Edits to a minibinder against the addiction module toxin RelE

The target is the bacterial addiction module toxin RelE.

Target sequence: MAGDPTAWTVEWHTTASGQRPLRTFLEGLAGRNREEAIALIELVGRWGNQLRPPRSKPLGGRLFESRGHDVRIFYTFRPGRRIVLLDGLVKKRDQIPHDVLALVRRYQSEAEATSAR

Starting binder sequence: SVLEAAYRRFRRTVAEEDGVDPEAVSSAFVLFRLIFLDALRDADGDEEGIRRALDRTYREARGWLRRIAAQ

Folding the sequences together gives this model.
Amino acid sequence: MAGDPTAWTVEWHTTASGQRPLRTFLEGLAGRNREEAIALIELVGRWGNQLRPPRSKPLGGRLFESRGHDVRIFYTFRPGRRIVLLDGLVKKRDQIPHDVLALVRRYQSEAEATSAR
Amino acid sequence: SVLEAAYRRFRRTVAEEDGVDPEAVSSAFVLFRLIFLDALRDADGDEEGIRRALDRTYREARGWLRRIAAQ
């Protein structure tokens, strides 16, 4: 498969308190939203940094948004061809709420600390 | 390889026994792996712990996919 010869390692972020925001998000989904979220995760893992707009949108500072019809999954890259899934959102509008983006950037900072769990 | 073999068995089982769309199952390896790594983190590192982590992964991933099939 053209986008998968160099295995990307996909992880989901675990906070200092042991929470896994992306996993919690997926557990709360049903129906088409759950199917879409699973497909987006697969697409991100398969294509990595080759995933292009409109399916991926750079948000600046190595933060990316994988885009389905209603589902958004936020992720960042780490050394060693690693992708860390930070959180997800079911959107009602195109614009991401500012408080959601701020939280996701906090998760990104936690993931970028090499000694973090 | 152990994970890949486990995933192949999982795919076959959910397609045959649960009626899950084979295409939906074929697109779920990353999710299966994510669940497994979580289960490993909580398990003992010996052979028995790995087997239990795979069993948990199988059960959890199956539950996730069966909700899609019910749609």

All structures and binding outcomes described here are computed predictions, and none has been measured in an experiment.

The first mutant combines the binder edits Ala24→Phe and Val30→Thr, both in helix 2, and predicted affinity increases over the starting design. Ala24 has no stable contact with the target, whereas the phenylalanine ring reaches target Glu35 and Ile38. Threonine, similar in shape to valine, keeps the packing against target Val10, Ile41 and Glu42 and the backbone hydrogen bond to Glu42, and its hydroxyl adds a hydrogen bond to that glutamate. Binder Trp64 also gains a backbone hydrogen bond with target Arg34. Either edit could account for the gain, and both are carried forward as the running best.

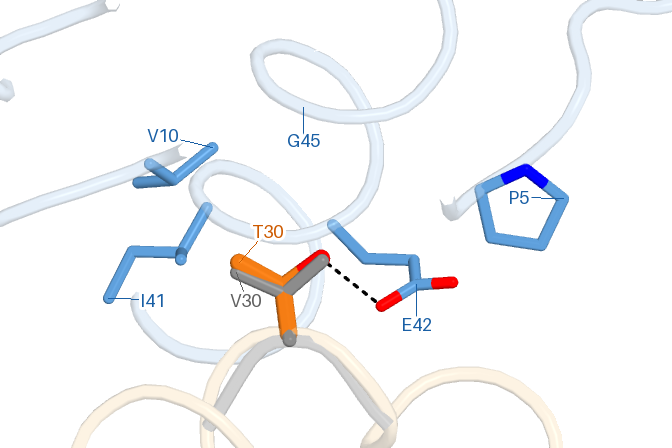
Val30→Thr is shown with target Val10, Ile41 and Glu42, with the old side chain in gray, the new one in orange and target residues in blue. Each close-up shows one of several predicted models, with close polar atoms joined by dashes; the discussion ignores those that don't recur across predictions.

With Phe29→Gln in helix 2 and Arg67→Lys in helix 3, predicted affinity is about the same. Position 29 hydrogen bonds to target Glu42 through the backbone, which glutamine can do as well as phenylalanine. Lys67 loses the packing of arginine against target Arg34 and still holds a positive charge near it. Neither edit is kept.

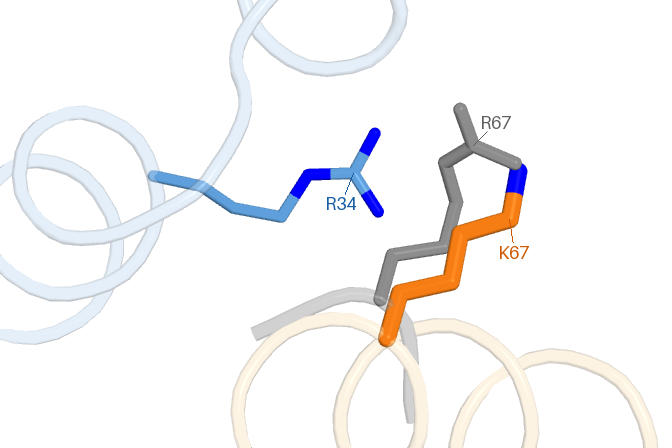
Arg67→Lys is shown beside target Arg34.

The mutant carrying Ser27→Ile and Phe29→Leu in helix 2 ranks far lower and is discarded. In the running best, Ser27 grazes target Ile38 and Glu42, close to the backbone hydrogen bond from Phe29. The mutant cannot be placed reliably on the target, so its contacts are unknown. A branched, nonpolar isoleucine may crowd the area around Glu42, but its effect cannot be separated from that of the leucine.

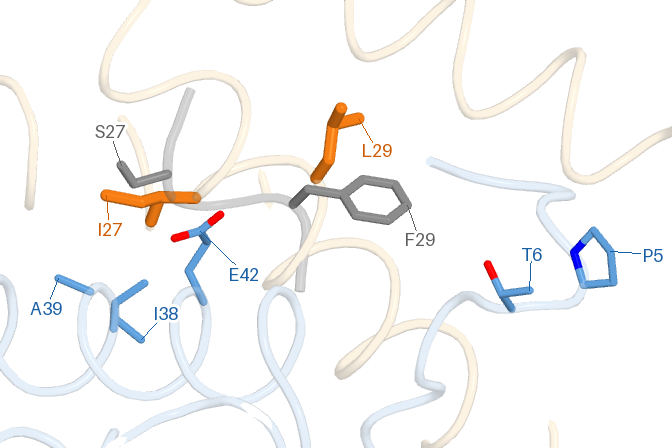
Ser27→Ile and Phe29→Leu are shown with target Pro5, Ile38 and Glu42.

Phe24→Trp and Ile35→Val, also in helix 2, make predicted binding much weaker. Phe24 normally lies against target Glu35 and Ile38, and binder Ile35 just reaches target Trp12. After the edits, no dependable binding arrangement emerges. The larger indole may fit poorly, or the shorter valine may give less support near Trp12. The running best is unchanged.

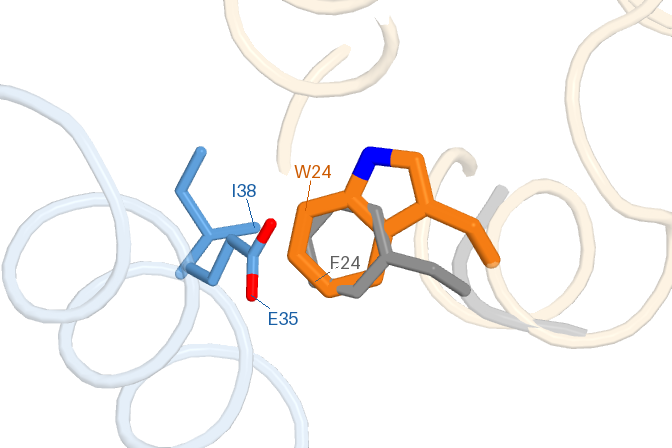
Phe24→Trp is shown with target Glu35 and Ile38.

Trp64→Tyr in helix 3 is predicted to be harmless, though it brings no gain. Tryptophan rests on target Arg23, Leu26 and Glu27 and has a backbone hydrogen bond with Arg34. Tyrosine gives up that bond and the Arg23 contact, but covers target Leu26, Glu27 and Arg34. This suggests that another large aromatic ring can serve the same patch. Trp64 stays.

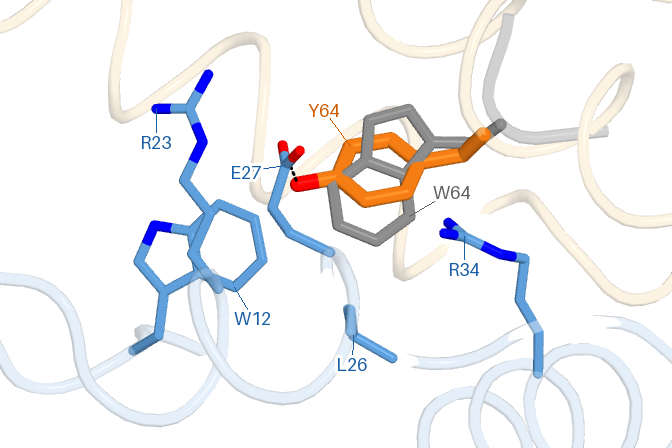
Trp64→Tyr is shown with target Arg23, Leu26, Glu27 and Arg34.

When Ser27→Asn in helix 2 is paired with Glu60→Tyr in helix 3, predicted affinity decreases. Asn27 forms a hydrogen bond to target Arg46, and Tyr60 lies against target Arg23 and Glu27, hydrogen bonding to the latter. However, the salt bridge from Glu60 to target Arg23 disappears, as does the backbone hydrogen bond between binder Trp64 and target Arg34. The new neutral contacts may not repay those losses, and both edits are dropped.

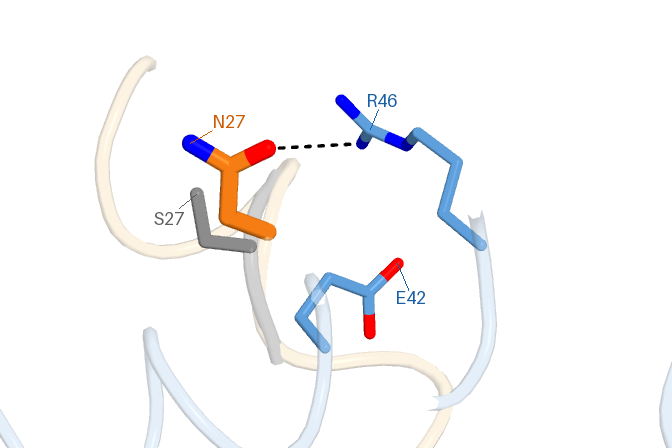
Ser27→Asn is shown with target Glu42 and Arg46.

Arg67→Pro, near the end of helix 3, is predicted to be helpful. Arg67 leans on target Arg34, bringing like charges together, whereas proline is uncharged and only skims that residue. Relief of repulsion is a plausible explanation, consistent with the lack of gain in the mutant containing the positively charged Lys67. Proline usually disrupts helices, but may cost little this close to the chain end. This mutant becomes the running best.

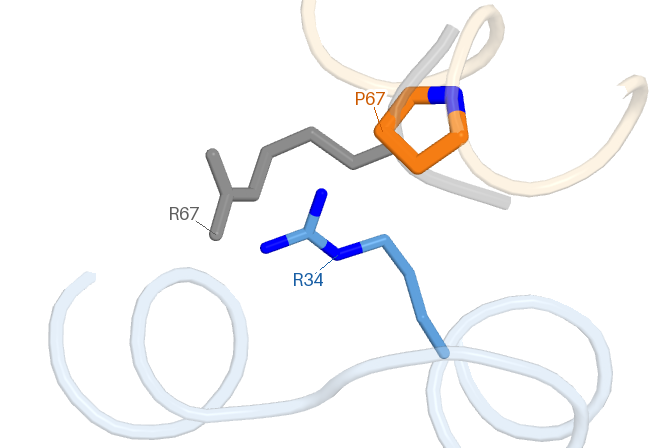
Arg67→Pro is shown beside target Arg34.

For Phe29→Glu with Asp38→Ala, both in helix 2, predicted affinity is much lower. Binder Asp38 hydrogen bonds to target Trp12, sits against Trp12 and Arg20, and forms salt bridges with Arg20 and Arg23. Alanine retains only faint contact with Trp12 and Arg20. Glu29 keeps the backbone hydrogen bond but sets a negative charge beside target Glu42. Both changes could contribute, and a new salt bridge from binder Arg41 to target Glu11 does not compensate. The mutant is set aside.

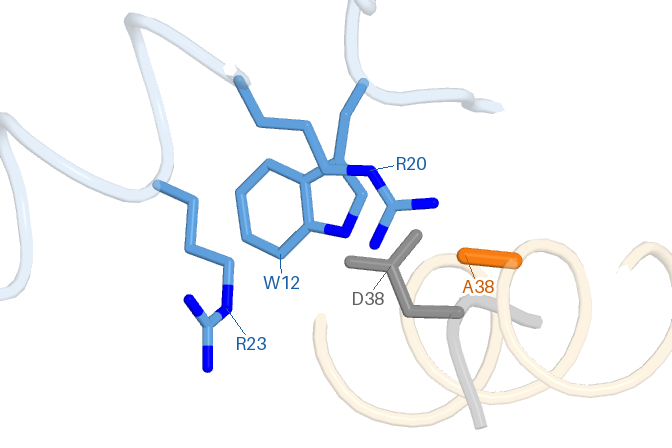
Asp38→Ala is shown with target Trp12, Arg20 and Arg23.

Leu31→Phe in helix 2 and Leu65→Ile in helix 3 give stronger predicted binding. Leu31 contacts target Trp12 and Ile38, while the larger phenylalanine spans target Leu26 and Ile38. Binder Ile35 now settles against target Trp12, and binder Trp64 against target Arg23. Position 65 has only marginal contact with target Ile38 in either form. Better filling of the hydrophobic patch by Phe31 is a reasonable inference, although the edits are not tested apart. Both enter the running best.

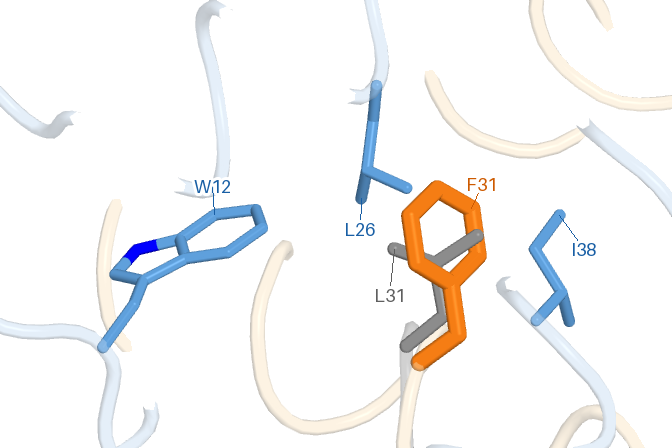
Leu31→Phe is shown with target Trp12, Leu26 and Ile38.

A mutant with the reversion Phe31→Leu and the helix 3 edit Ile68→Ala ranks lower. Leu31 returns to target Trp12 and Ile38 and no longer reaches Leu26. Alanine is too short to preserve the packing of Ile68 against target Arg34 and Glu35. Each edit removes nonpolar surface from the interface, which may explain the decline, and neither is retained.

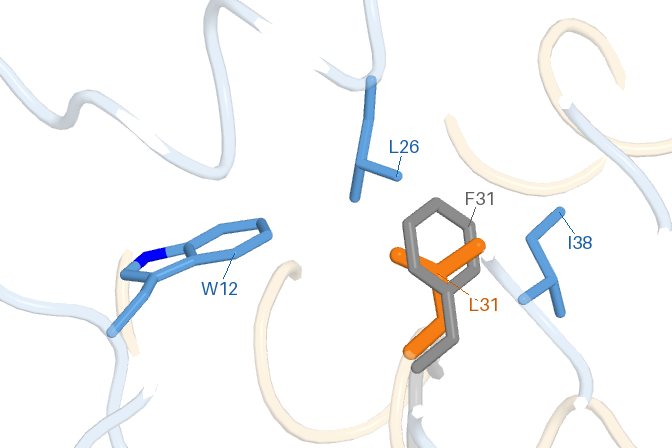
Phe31→Leu is shown with target Trp12, Leu26 and Ile38.

Ser26→Asp and Leu37→Gln in helix 2 are together predicted to be harmful. Their own contacts remain slight, with position 26 near target Glu42 and Arg46 and position 37 near target Val10. Elsewhere, binder Phe24 leaves target Glu35 and Ile38, and binder Ser27 loses its packing against target Glu42. In exchange, binder Phe31 meets target Trp12, binder Arg41 hydrogen bonds to target Thr14, and binder Asp42 forms a salt bridge with target Arg20. The binder appears to shift, for reasons the edited residues' contacts do not reveal. The running best stands.

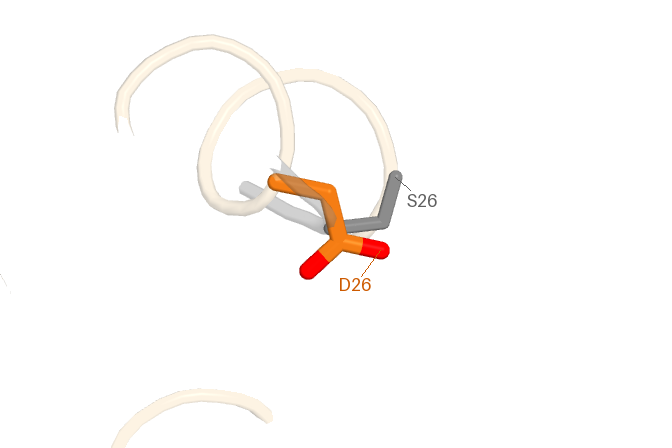
Ser26→Asp is shown with the old binder laid onto the new pose and no target residue near enough to draw.

Making both reversions Thr30→Val and Phe31→Leu lowers predicted affinity. Valine preserves the packing and backbone hydrogen bond at position 30, but has no hydroxyl to offer target Glu42. Leu31 keeps target Ile38 and loses Leu26, and binder Ile35 no longer rests on target Trp12. The result supports the value of Thr30 and Phe31 as a pair without apportioning it, and both remain.

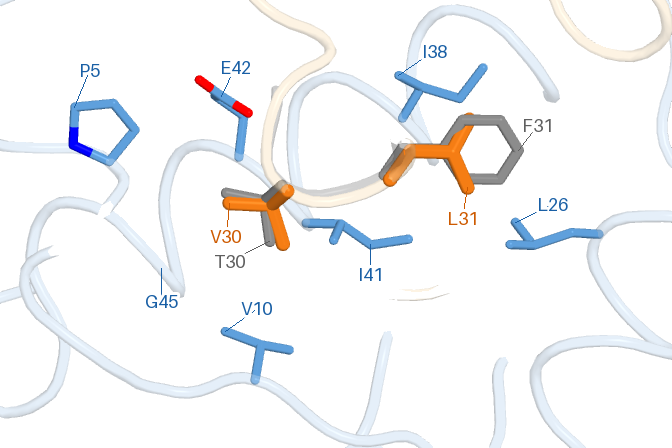
Thr30→Val and Phe31→Leu are shown with target Val10, Leu26, Ile38, Ile41 and Glu42.

With Ile65→Tyr in helix 3 and Gln71→Asn in the terminal loop, predicted affinity decreases sharply. Gln71 lies against target Gly31 and hydrogen bonds to Glu35 and the backbone of Arg32, while the shorter asparagine holds none of these. Tyr65 packs more fully against target Ile38 and may displace the binder. In keeping with a shift, binder Phe31 gains contacts with target Ile41 and Glu42, and binder Arg33 with the backbone of target Trp8. Meanwhile target Trp12 loses its packing with binder Ile35 and its hydrogen bond with binder Asp38, and target Glu42 its packing with binder Ser27. Neither edit is kept.

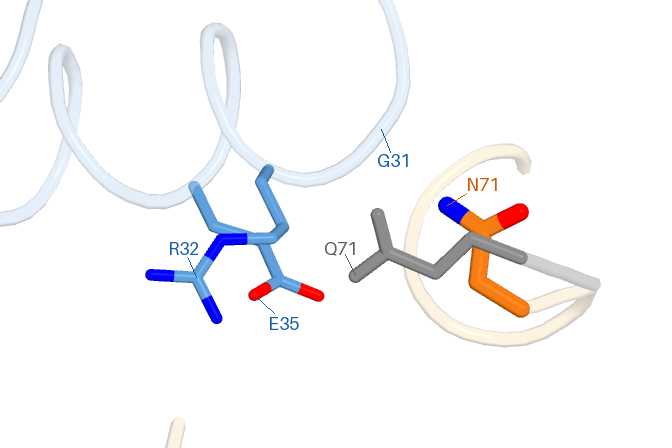
Gln71→Asn is shown with target Gly31, Arg32 and Glu35.

Leu37→Gln combined with Ile68→Ala gives weaker predicted binding. Gln37 loses the light contact that leucine makes with target Val10, and Ala68 again fails to reach target Arg34 and Glu35. The loss at position 68 looks more substantial, although this pair alone cannot establish that. The mutant is not carried forward.

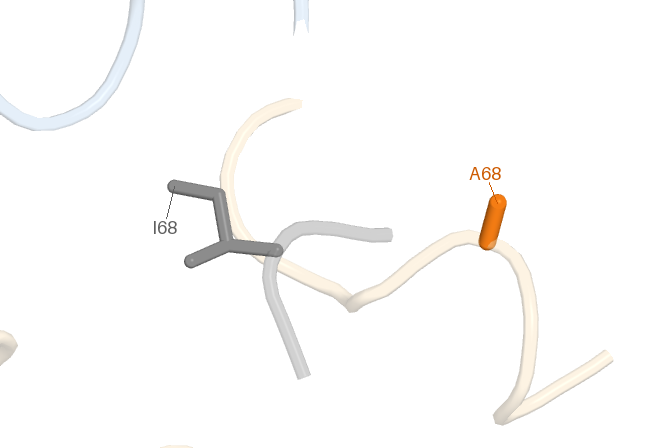
Ile68→Ala is shown with the old binder superimposed on the new pose and no target residue within drawing range.

Ile68→Ala on its own ranks far lower and is rejected. The lost packing against target Arg34 and Glu35 is now tied to a single edit. Isoleucine probably covers the nonpolar stems of these charged side chains, which a methyl group cannot do. The contacts do not explain why the decrease is larger here than in the double mutants containing the same edit.

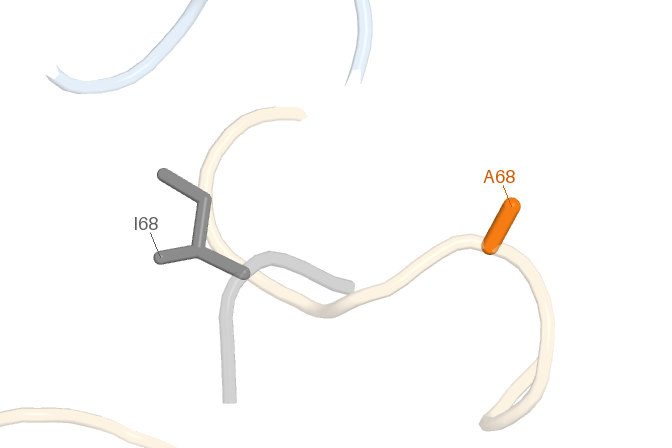
The single edit Ile68→Ala is shown with the old binder laid onto the new pose, with no target residue close enough to appear.

Phe31→Leu in helix 2 and Trp64→Ser in helix 3 together make predicted binding much weaker. In the running best, Phe31 covers target Leu26 and Ile38, and Trp64 covers target Arg23, Leu26, Glu27 and Arg34. The mutant has no reliable placement, plausibly because both rings around Leu26 are gone. Since other mutants containing Leu31 still settle on the target, the small, polar serine is the likelier cause, though it is not tested alone. Both edits are dropped.

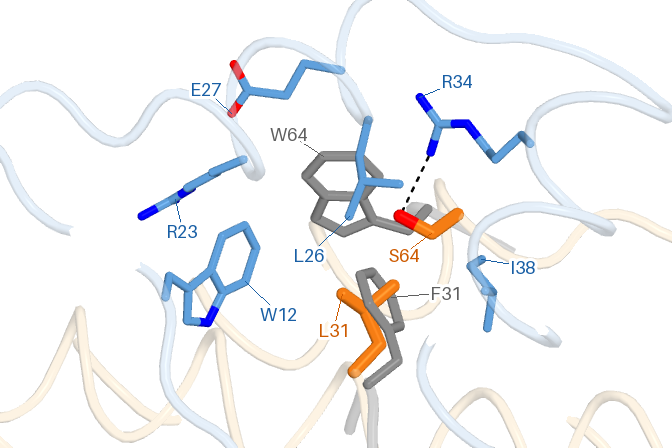
Trp64→Ser and Phe31→Leu are shown with target Arg23, Leu26, Glu27, Arg34 and Ile38.

Glu4→Lys in helix 1 leaves predicted affinity essentially unchanged. Neither side chain makes a lasting contact with the target, so the charge reversal probably lies too far from the interface to matter. Glu4 is retained.

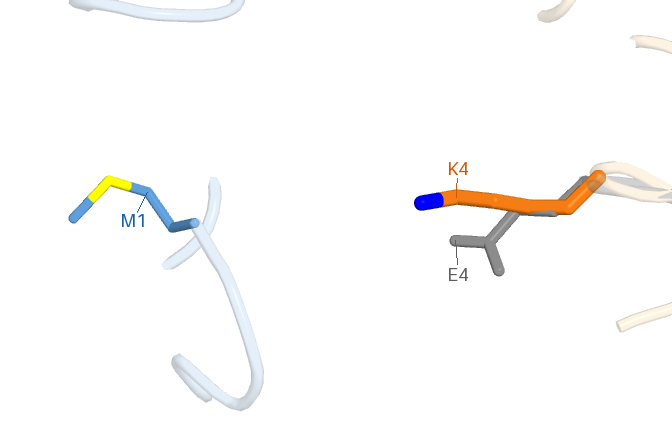
Glu4→Lys is shown with target Met1.

Arg33→Lys and Asp38→Phe in helix 2 are predicted to be very harmful. Binder Arg33 only brushes target Thr9 and Val10, whereas Asp38 engages target Trp12, Arg20 and Arg23. The mutant's position on the target is uncertain, but phenylalanine can supply neither the hydrogen bond nor the salt bridges of aspartate. The running best is unchanged.

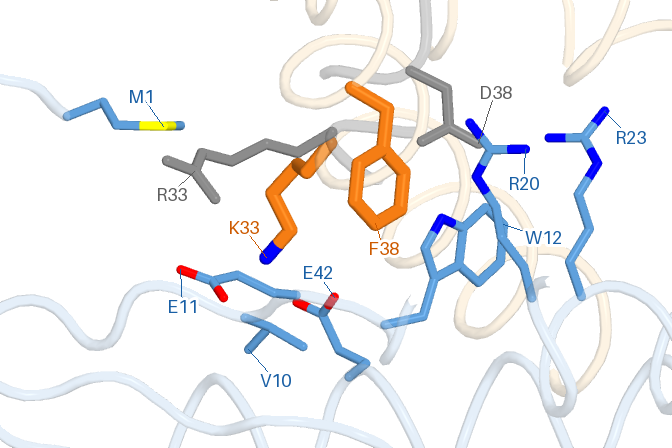
Asp38→Phe and Arg33→Lys are shown with target Val10, Trp12, Arg20 and Arg23, with the mutant laid onto the earlier design's pose.

For Arg33→Asn with Asp38→Val, predicted affinity is again far lower, and the edits are discarded. No trustworthy complex is obtained. Valine is close to aspartate in size but lacks its carboxylate. Alanine, phenylalanine and valine at binder position 38 all accompany large decreases, which points to a need for the negative charge, although each is tested with another edit.

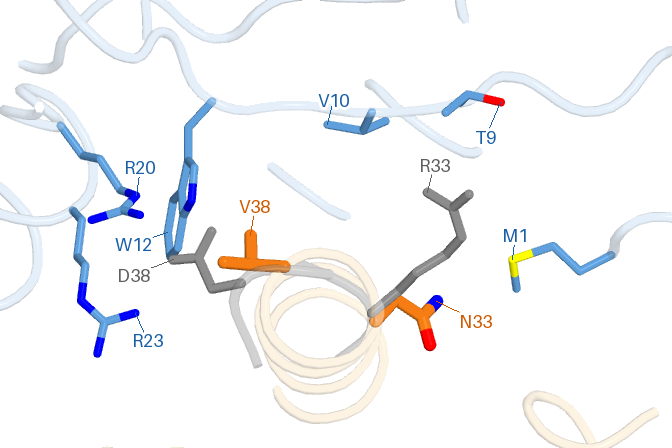
Asp38→Val and Arg33→Asn are shown with target Thr9, Val10, Trp12, Arg20 and Arg23, with the mutant laid onto the earlier design's pose.

The best design overall carries Ala24→Phe, Val30→Thr, Leu31→Phe, Leu65→Ile and Arg67→Pro. It ranks far higher than the starting design, and its interface is predicted with confidence.

Final binder sequence: SVLEAAYRRFRRTVAEEDGVDPEFVSSAFTFFRLIFLDALRDADGDEEGIRRALDRTYREARGWIRPIAAQ

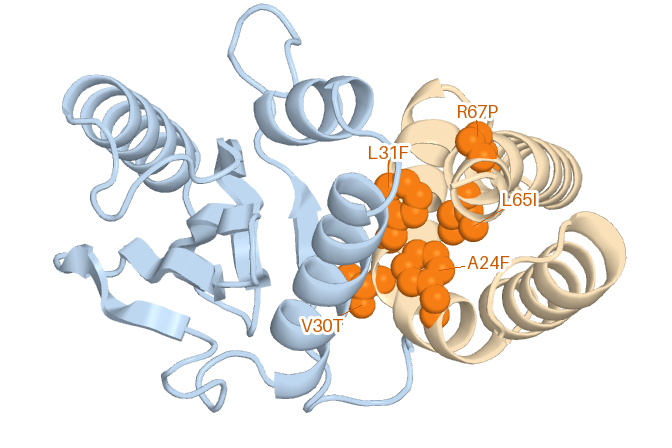
The final complex is shown with the target in pale blue, the binder in pale orange and the side chains that differ from the start as orange spheres.

Against this target, the predictions favor a hydrophobic center on binder helices 2 and 3, bordered by matched polar groups. In helix 2, they favor phenylalanine at positions 24 and 31 around target Ile38, threonine at 30 to pack and hydrogen bond with target Glu42, and aspartate at 38 facing target Trp12, Arg20 and Arg23. Binder Leu34 and Ile35 complete the packing on Trp12. In helix 3 and the tail, they favor glutamate at 60 opposite target Arg23, a large aromatic at 64 over target Leu26, an uncharged residue such as proline at 67, isoleucine at 68 against target Arg34 and Glu35, and the reach of glutamine at 71. The evidence is most direct for positions 64, 67 and 68, which are edited singly. The predictions argue against removing the acids at 38 and 60, placing small side chains at 64 or 68, or leaving a positive charge beside target Arg34, and more tentatively against adding further bulk at 24, 27 or 65.